Substitutions in a nanobody designed against an Actinomycetota VOC domain-containing protein

Target sequence: MKLQHVTVPIPHDGGDAARAFYGGLLGLEERDVLPALDPSRFIWFRVGGERELHLMLTDEPPPERPHFCLVTETLEEHAALRARLEGSGVATRDGTQLVGRLRFTCRDPFGNLIELAHLLD

Starting nanobody sequence: QVQLQESGGGLVQAGGSLRLSCAASGTISKFNFIGWYRQAPGKERELVAGIFRDGTKFYADSVKSRFTISRDNAKNTVYLQMNSLKPEDTAVYYCAALEFGPDRRKYWGQGTQVTVSS

Predicted structure:
């Protein structure tokens, strides 16, 4: 089996900030929500190939420690992304040092924890 | 408290150009994101272009190469230069200034109509 998507919560009024952050700052491509679903309740982003990040508009708060990881294609992209996040006023934190992986975390505008990494072979 | 006022909308023929301005009543350099959203009748509001605190720019694919966003911090103003306009660009254009984080402060302008005739 393969991971096809993950879903994270955002507040009902969070769509504009979510598009600025995930679409603008992270550079993810927004996708149409399937016709059977209410587009006022979901925002979907493509994440590499056929995978998706789903944002669910809900009253549920973001979890504190559960998170997902996005990887960059190049080391240069990883460093530029961190600088862009910090320069835009988004705090980042170093992750535990792992062999073969550079990583840091940040939170989206709503508090969802995100790991951003570059895999070194 | 920041107030945003859009200007520069109007009626223009396809292929024409307009320059939108968003004047803020206060300092804009503190916002994580300042951008232009648009809403056509019967459609959801979409993000068109934006500028991040560090000056990084974003453009929706539908407007790439045709629209240019710029910022003048001294004048507390953000501009959207719209070239090669198409009828599908017809919408009310809104300026927004966003703070990310727990408070998630958002400020919206009143909107300016852009109508592109064929």

The site comprises a helical stretch of the target around D16–L25, a helix end and loop at R84–V90, and the loop residues P109 and F110. Numbering is sequential along each chain and follows no antibody scheme. All structures and effects come from comparing computed models, and none is measured. Each mutant carries substitutions in the nanobody and is compared with the parent, the best design so far.

In N32S/F33V/F52L, the original N32 hydrogen-bonds to the backbone of target S88, F33 touches target A20, and F52 covers target A20, G24, L25 and S88. This mutant shows a large predicted loss in affinity. It cannot be placed reliably on the target, perhaps because shrinking both aromatic residues removes too much packing.

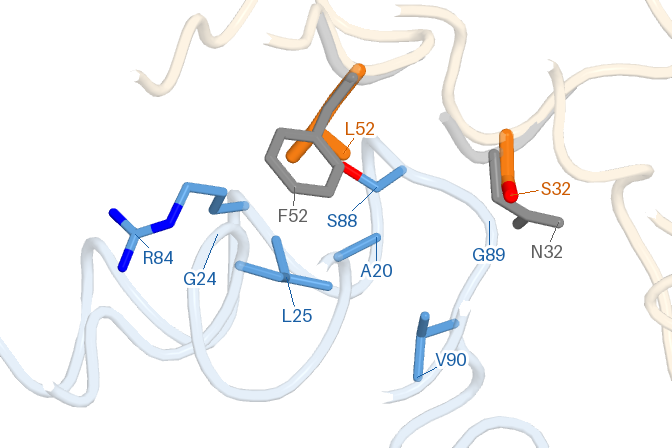
F52L and N32S overlaid on the parent's pose near target G24, L25 and S88, with old side chains gray, new ones orange and target residues blue. Throughout, dashed lines are the polar contacts of just the one model drawn; the text goes by what most predictions agree on, which may be fewer bonds.

F58M/F100Y replaces F58, which lies against target G23 and G24, and F100, which sits among target A20, F21, V90 and P109. With these substitutions in place, predicted binding is much weaker than the parent's. No dependable pose emerges, and the nonpolar pocket may not tolerate the tyrosine hydroxyl.

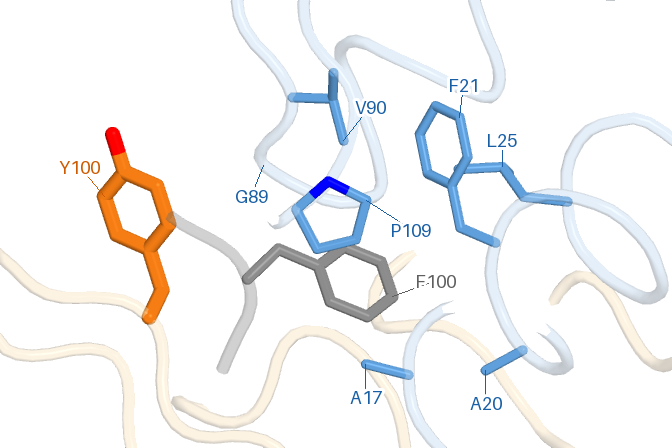
F100Y overlaid on the parent's pose near target F21, V90 and P109.

D54R/F100E alters the same phenylalanine along with D54, which touches target G87. Modelled recognition is far poorer than in the parent. The binding mode is uncertain, but burying a carboxylate among hydrophobic residues would probably be costly.

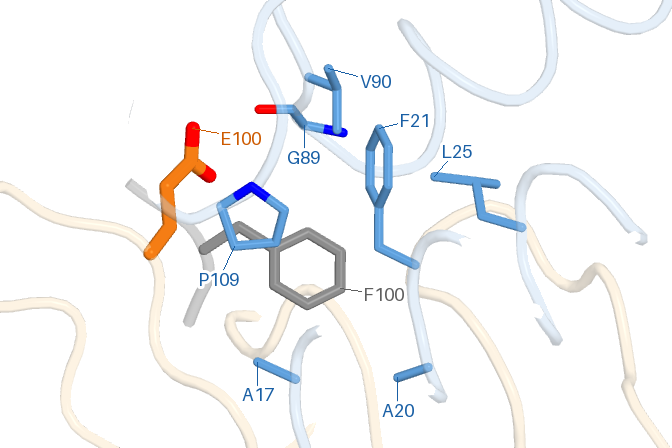
F100E overlaid on the parent's pose near target F21, V90 and P109.

N32S/F52L/R104L repeats two earlier substitutions and replaces R104, which rests on target P11, P109 and F110. Compared with the parent, this mutant is predicted to bind much tighter, and it becomes the new parent. S32 keeps the hydrogen bond and packs against target S88, L52 meets target G24, L25 and R84, and L104 meets target A17 and P109. Framework R45 gains a salt bridge to target D16, while G101 loses its backbone hydrogen bond to target P109. The smaller side chains may seat the nanobody better, although their individual effects are not separated here.

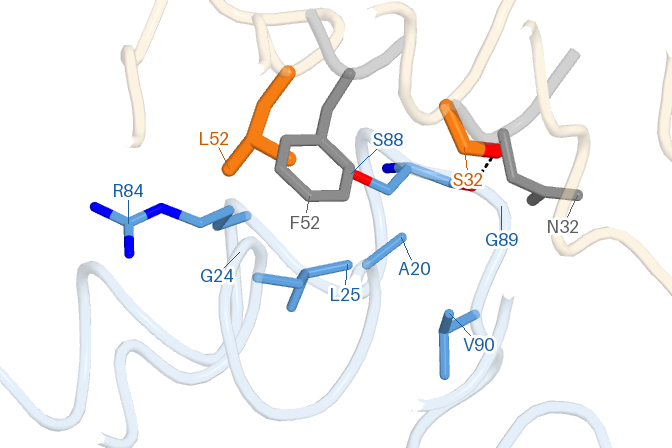
F52L and N32S beside target G24, L25, R84 and S88.

S32A/T56L/F100H changes the serine bonded to target S88, a threonine grazing target R84, and the pocket phenylalanine. Adding these substitutions should make binding much weaker. The model finds no reliable arrangement, plausibly because the serine hydroxyl is gone and histidine is too polar for the pocket.

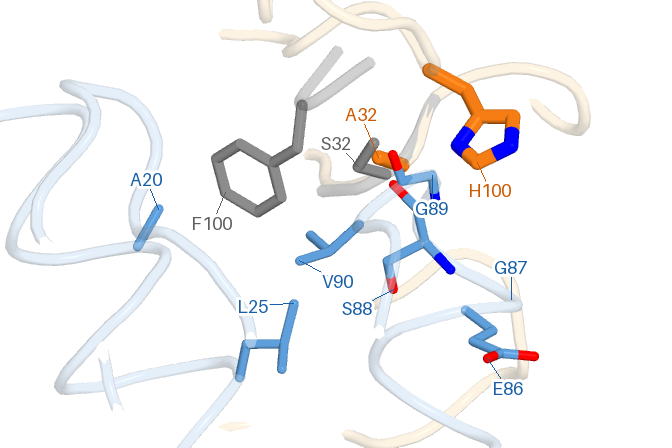
F100H and S32A overlaid on the parent's pose near target L25, S88 and V90.

In S32N/L52V/G101E, the outgoing serine bonds to target S88, the leucine spans target G24, L25 and R84, and the glycine brushes target G89. The result is a large computed loss in affinity. E101 reaches target V90 and the A91 backbone, but V52 retains only target L25, and F100 loses target V90. Valine may be too short, and glutamate may disturb the neighbouring phenylalanine.

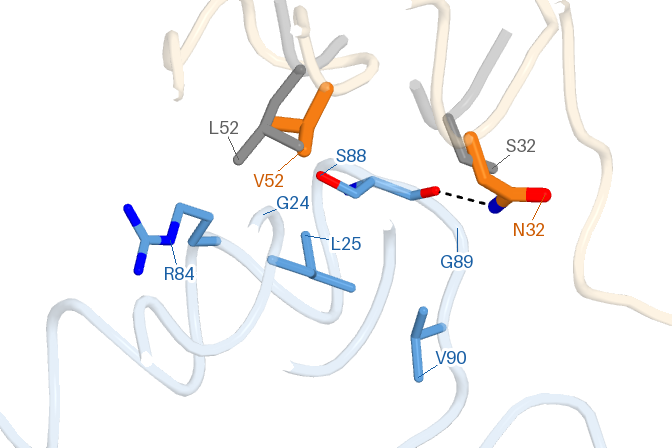
L52V and S32N beside target G24, L25, R84 and S88.

S32N/K106S again replaces that serine, together with K106, which hydrogen-bonds to the backbone of target D13. With this pair in place, predicted binding is far weaker. N32 still bonds to and packs against target S88, whereas S106 makes no lasting contact. Losing the lysine's reach is a likely cause, though asparagine may contribute.

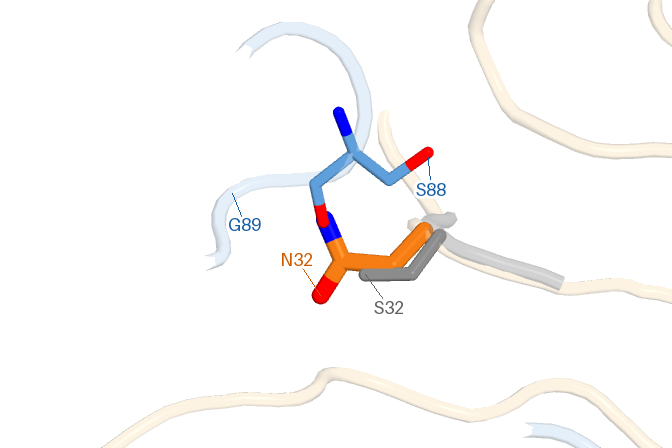
S32N beside target S88 and G89.

K57T/P102A changes two residues that have no persistent contact with the target. Modelled recognition improves, and both substitutions are carried forward. Neither new residue engages the target and the R45 salt bridge disappears, so the contacts do not explain the gain.

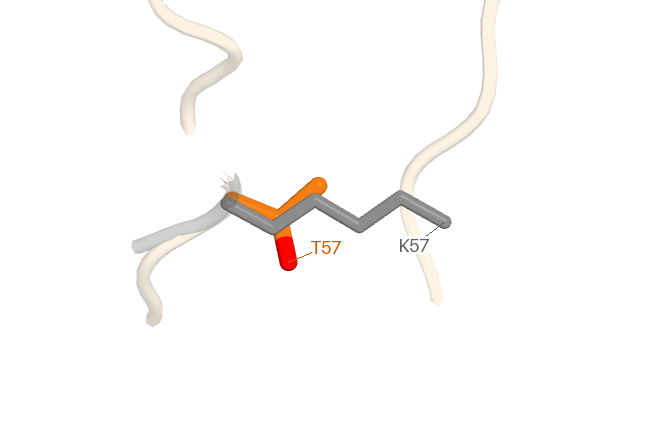
K57T, with no target residue near enough to be drawn.

L52R/R53N replaces the leucine on target G24, L25 and R84, and R53, which lies against target G87 and S88 and bonds to the G87 backbone. Against the parent, this mutant is expected to bind far more weakly. Its placement is unresolved, and a charged group at position 52 may be a poor match beside target L25 and R84.

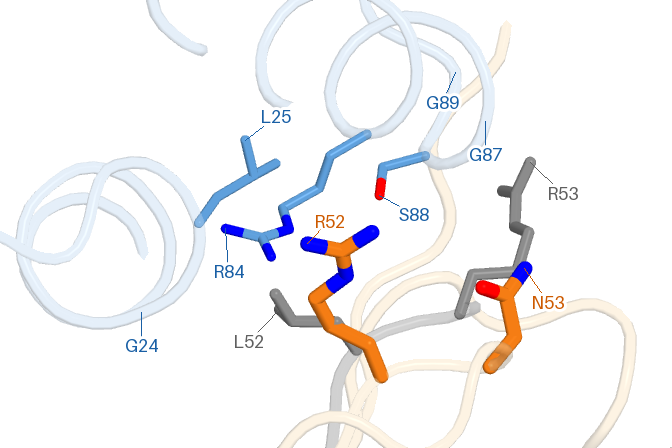
L52R and R53N overlaid on the parent's pose near target L25, R84 and G87.

In F33I/F58P/L104Y, the original F33 touches target A20, F58 covers target G23 and G24, and L104 meets target A17 and P109. These substitutions should weaken binding greatly. I33 keeps its contact and Y104 adds target F110, but P58 loses target G23. Proline may distort the nanobody's strand, besides removing a flat ring suited to a glycine surface.

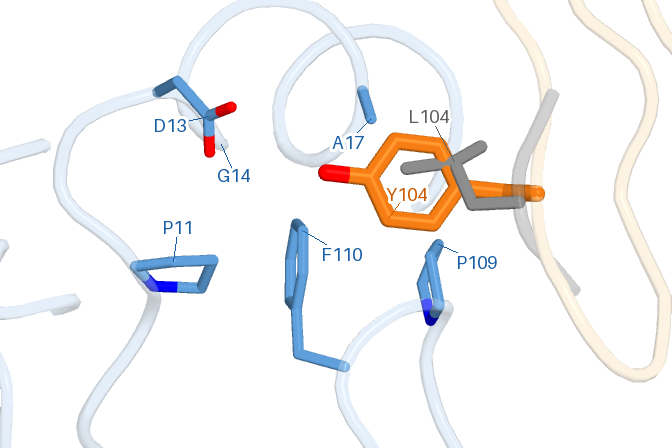
L104Y beside target A17, P109 and F110.

L52F/F100D changes the leucine beside target L25 and the phenylalanine enclosed by target A20, F21, L25, V90 and P109. Predicted affinity falls sharply. No trustworthy complex is obtained, which again suggests that the pocket disfavors polar groups.

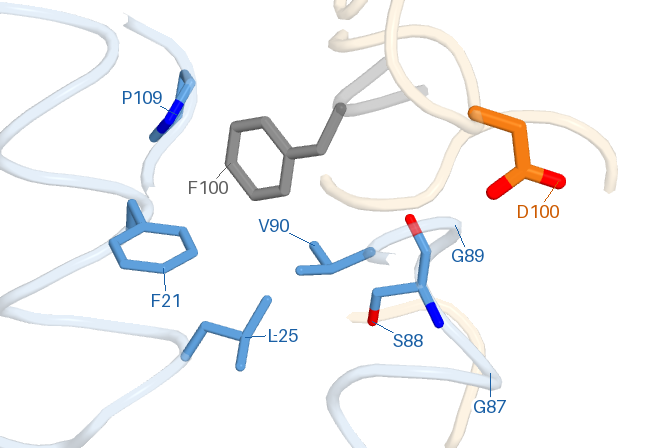
F100D overlaid on the parent's pose near target F21, L25, V90 and P109.

D54V/G101D replaces D54, now salt-bridged to target R84, and the glycine that skims target G89. With both in place, computed binding is much weaker. V54 touches target G87, D101 only grazes target P109, and R53 loses its hydrogen bond to target G87. The lost polar contacts may be responsible, as may reduced flexibility at position 101.

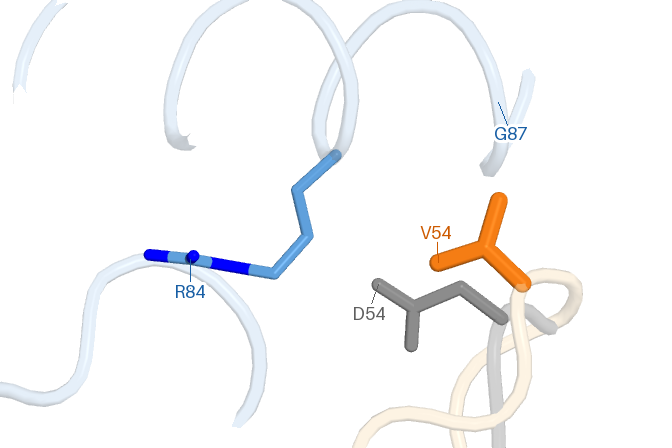
D54V beside target R84 and G87.

L52F/L104R restores the starting residues in place of the leucines that contact target G24, L25 and R84, and target A17 and P109. Predicted recognition is poorer than in the parent. F52 misses target R84, and R104 trades target A17 for F110, suggesting that at least one leucine fits better than its larger predecessor.

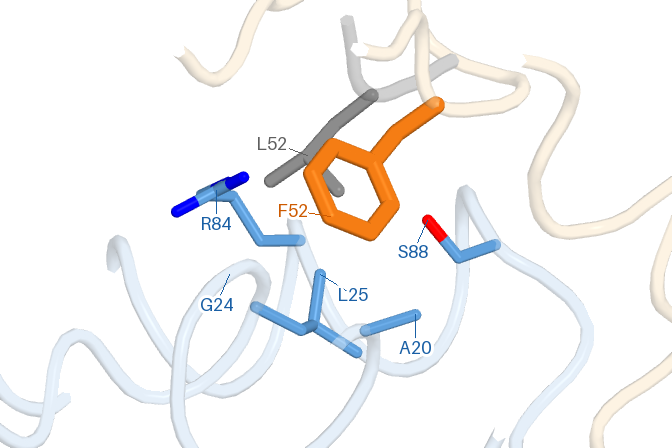
L52F beside target G24, L25 and R84.

F33V/L98F changes F33, on target A20, and L98, on target A17. This mutant is predicted to bind tighter than the parent and replaces it. V33 keeps its contact, F98 spreads across target D16, A17 and A20, and R45 and K106 gain salt bridges to target D16 and D13, respectively. The new ring may use space freed by valine, a compensation absent from the earlier mutant containing F33V.

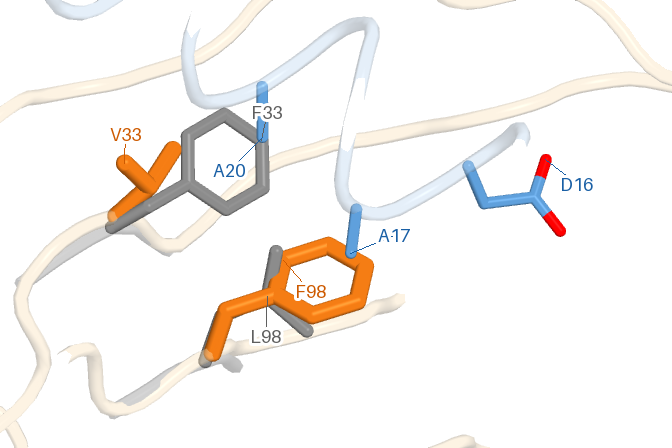
L98F and F33V beside target D16, A17 and A20.

S32T/D54Y/G101Q alters the serine bonded to target S88, the aspartate paired with target R84, and the glycine near target G89. Adding these substitutions should make binding far weaker. No credible pose is available to show why, but extra bulk and removal of the salt bridge are plausible causes.

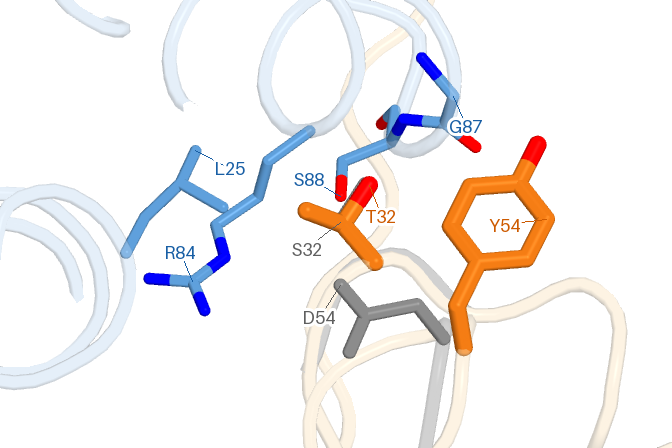
D54Y and S32T overlaid on the parent's pose near target R84, G87 and S88.

In S32G/R53N/L104P, the outgoing S32 bonds to target S88, R53 bonds to the backbone of target G87 and S88, and L104 touches target A17, P109 and F110. The prediction is a loss in affinity. G32 makes only glancing contacts, N53 keeps just the bond to target G87, and P104 retains only target P109. This thinner interface, which also lacks the K106 salt bridge, probably accounts for the decline.

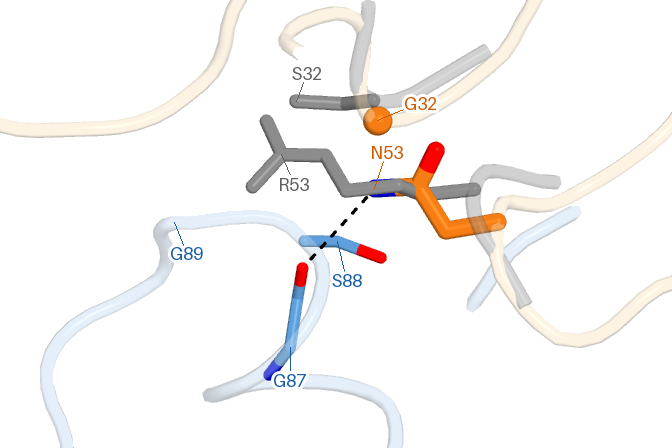
R53N and S32G beside target G87, S88 and G89.

The best design overall is N32S/F33V/F52L/K57T/L98F/P102A/R104L. Its interface is modelled with confidence, and it is predicted to bind far more tightly than the starting nanobody.

Final sequence: QVQLQESGGGLVQAGGSLRLSCAASGTISKFSVIGWYRQAPGKERELVAGILRDGTTFYADSVKSRFTISRDNAKNTVYLQMNSLKPEDTAVYYCAAFEFGADLRKYWGQGTQVTVSS

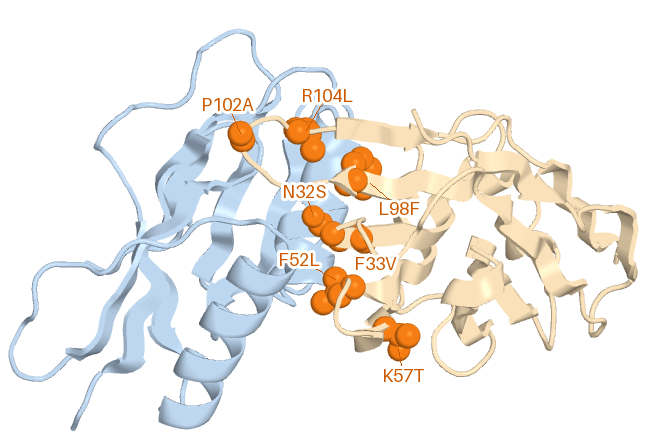
The final complex, with the target pale blue, the nanobody pale orange and the substituted side chains as orange spheres.

For this target, the predictions favor a hydrophobic centre with a polar rim. At the centre, nanobody F100 fills the pocket around target F21, L25, V90 and P109. An aromatic F98, paired with a small V33, covers the helix at target D16–A20, and medium-sized aliphatic leucines suit positions 52 and 104. At the rim, S32 and R53 hydrogen-bond to the target backbone at G87–S88, acidic D54 pairs with target R84, and basic K106 reaches target D13. The T57/A102 pair also helps, for reasons the contacts do not reveal.

The predictions disfavor polar or charged residues at position 100, valine or arginine at 52, replacement of F58 or G101, and removal of the rim's hydrogen bonds and salt bridges. Because every mutant combines substitutions, each of these single-position preferences remains an inference.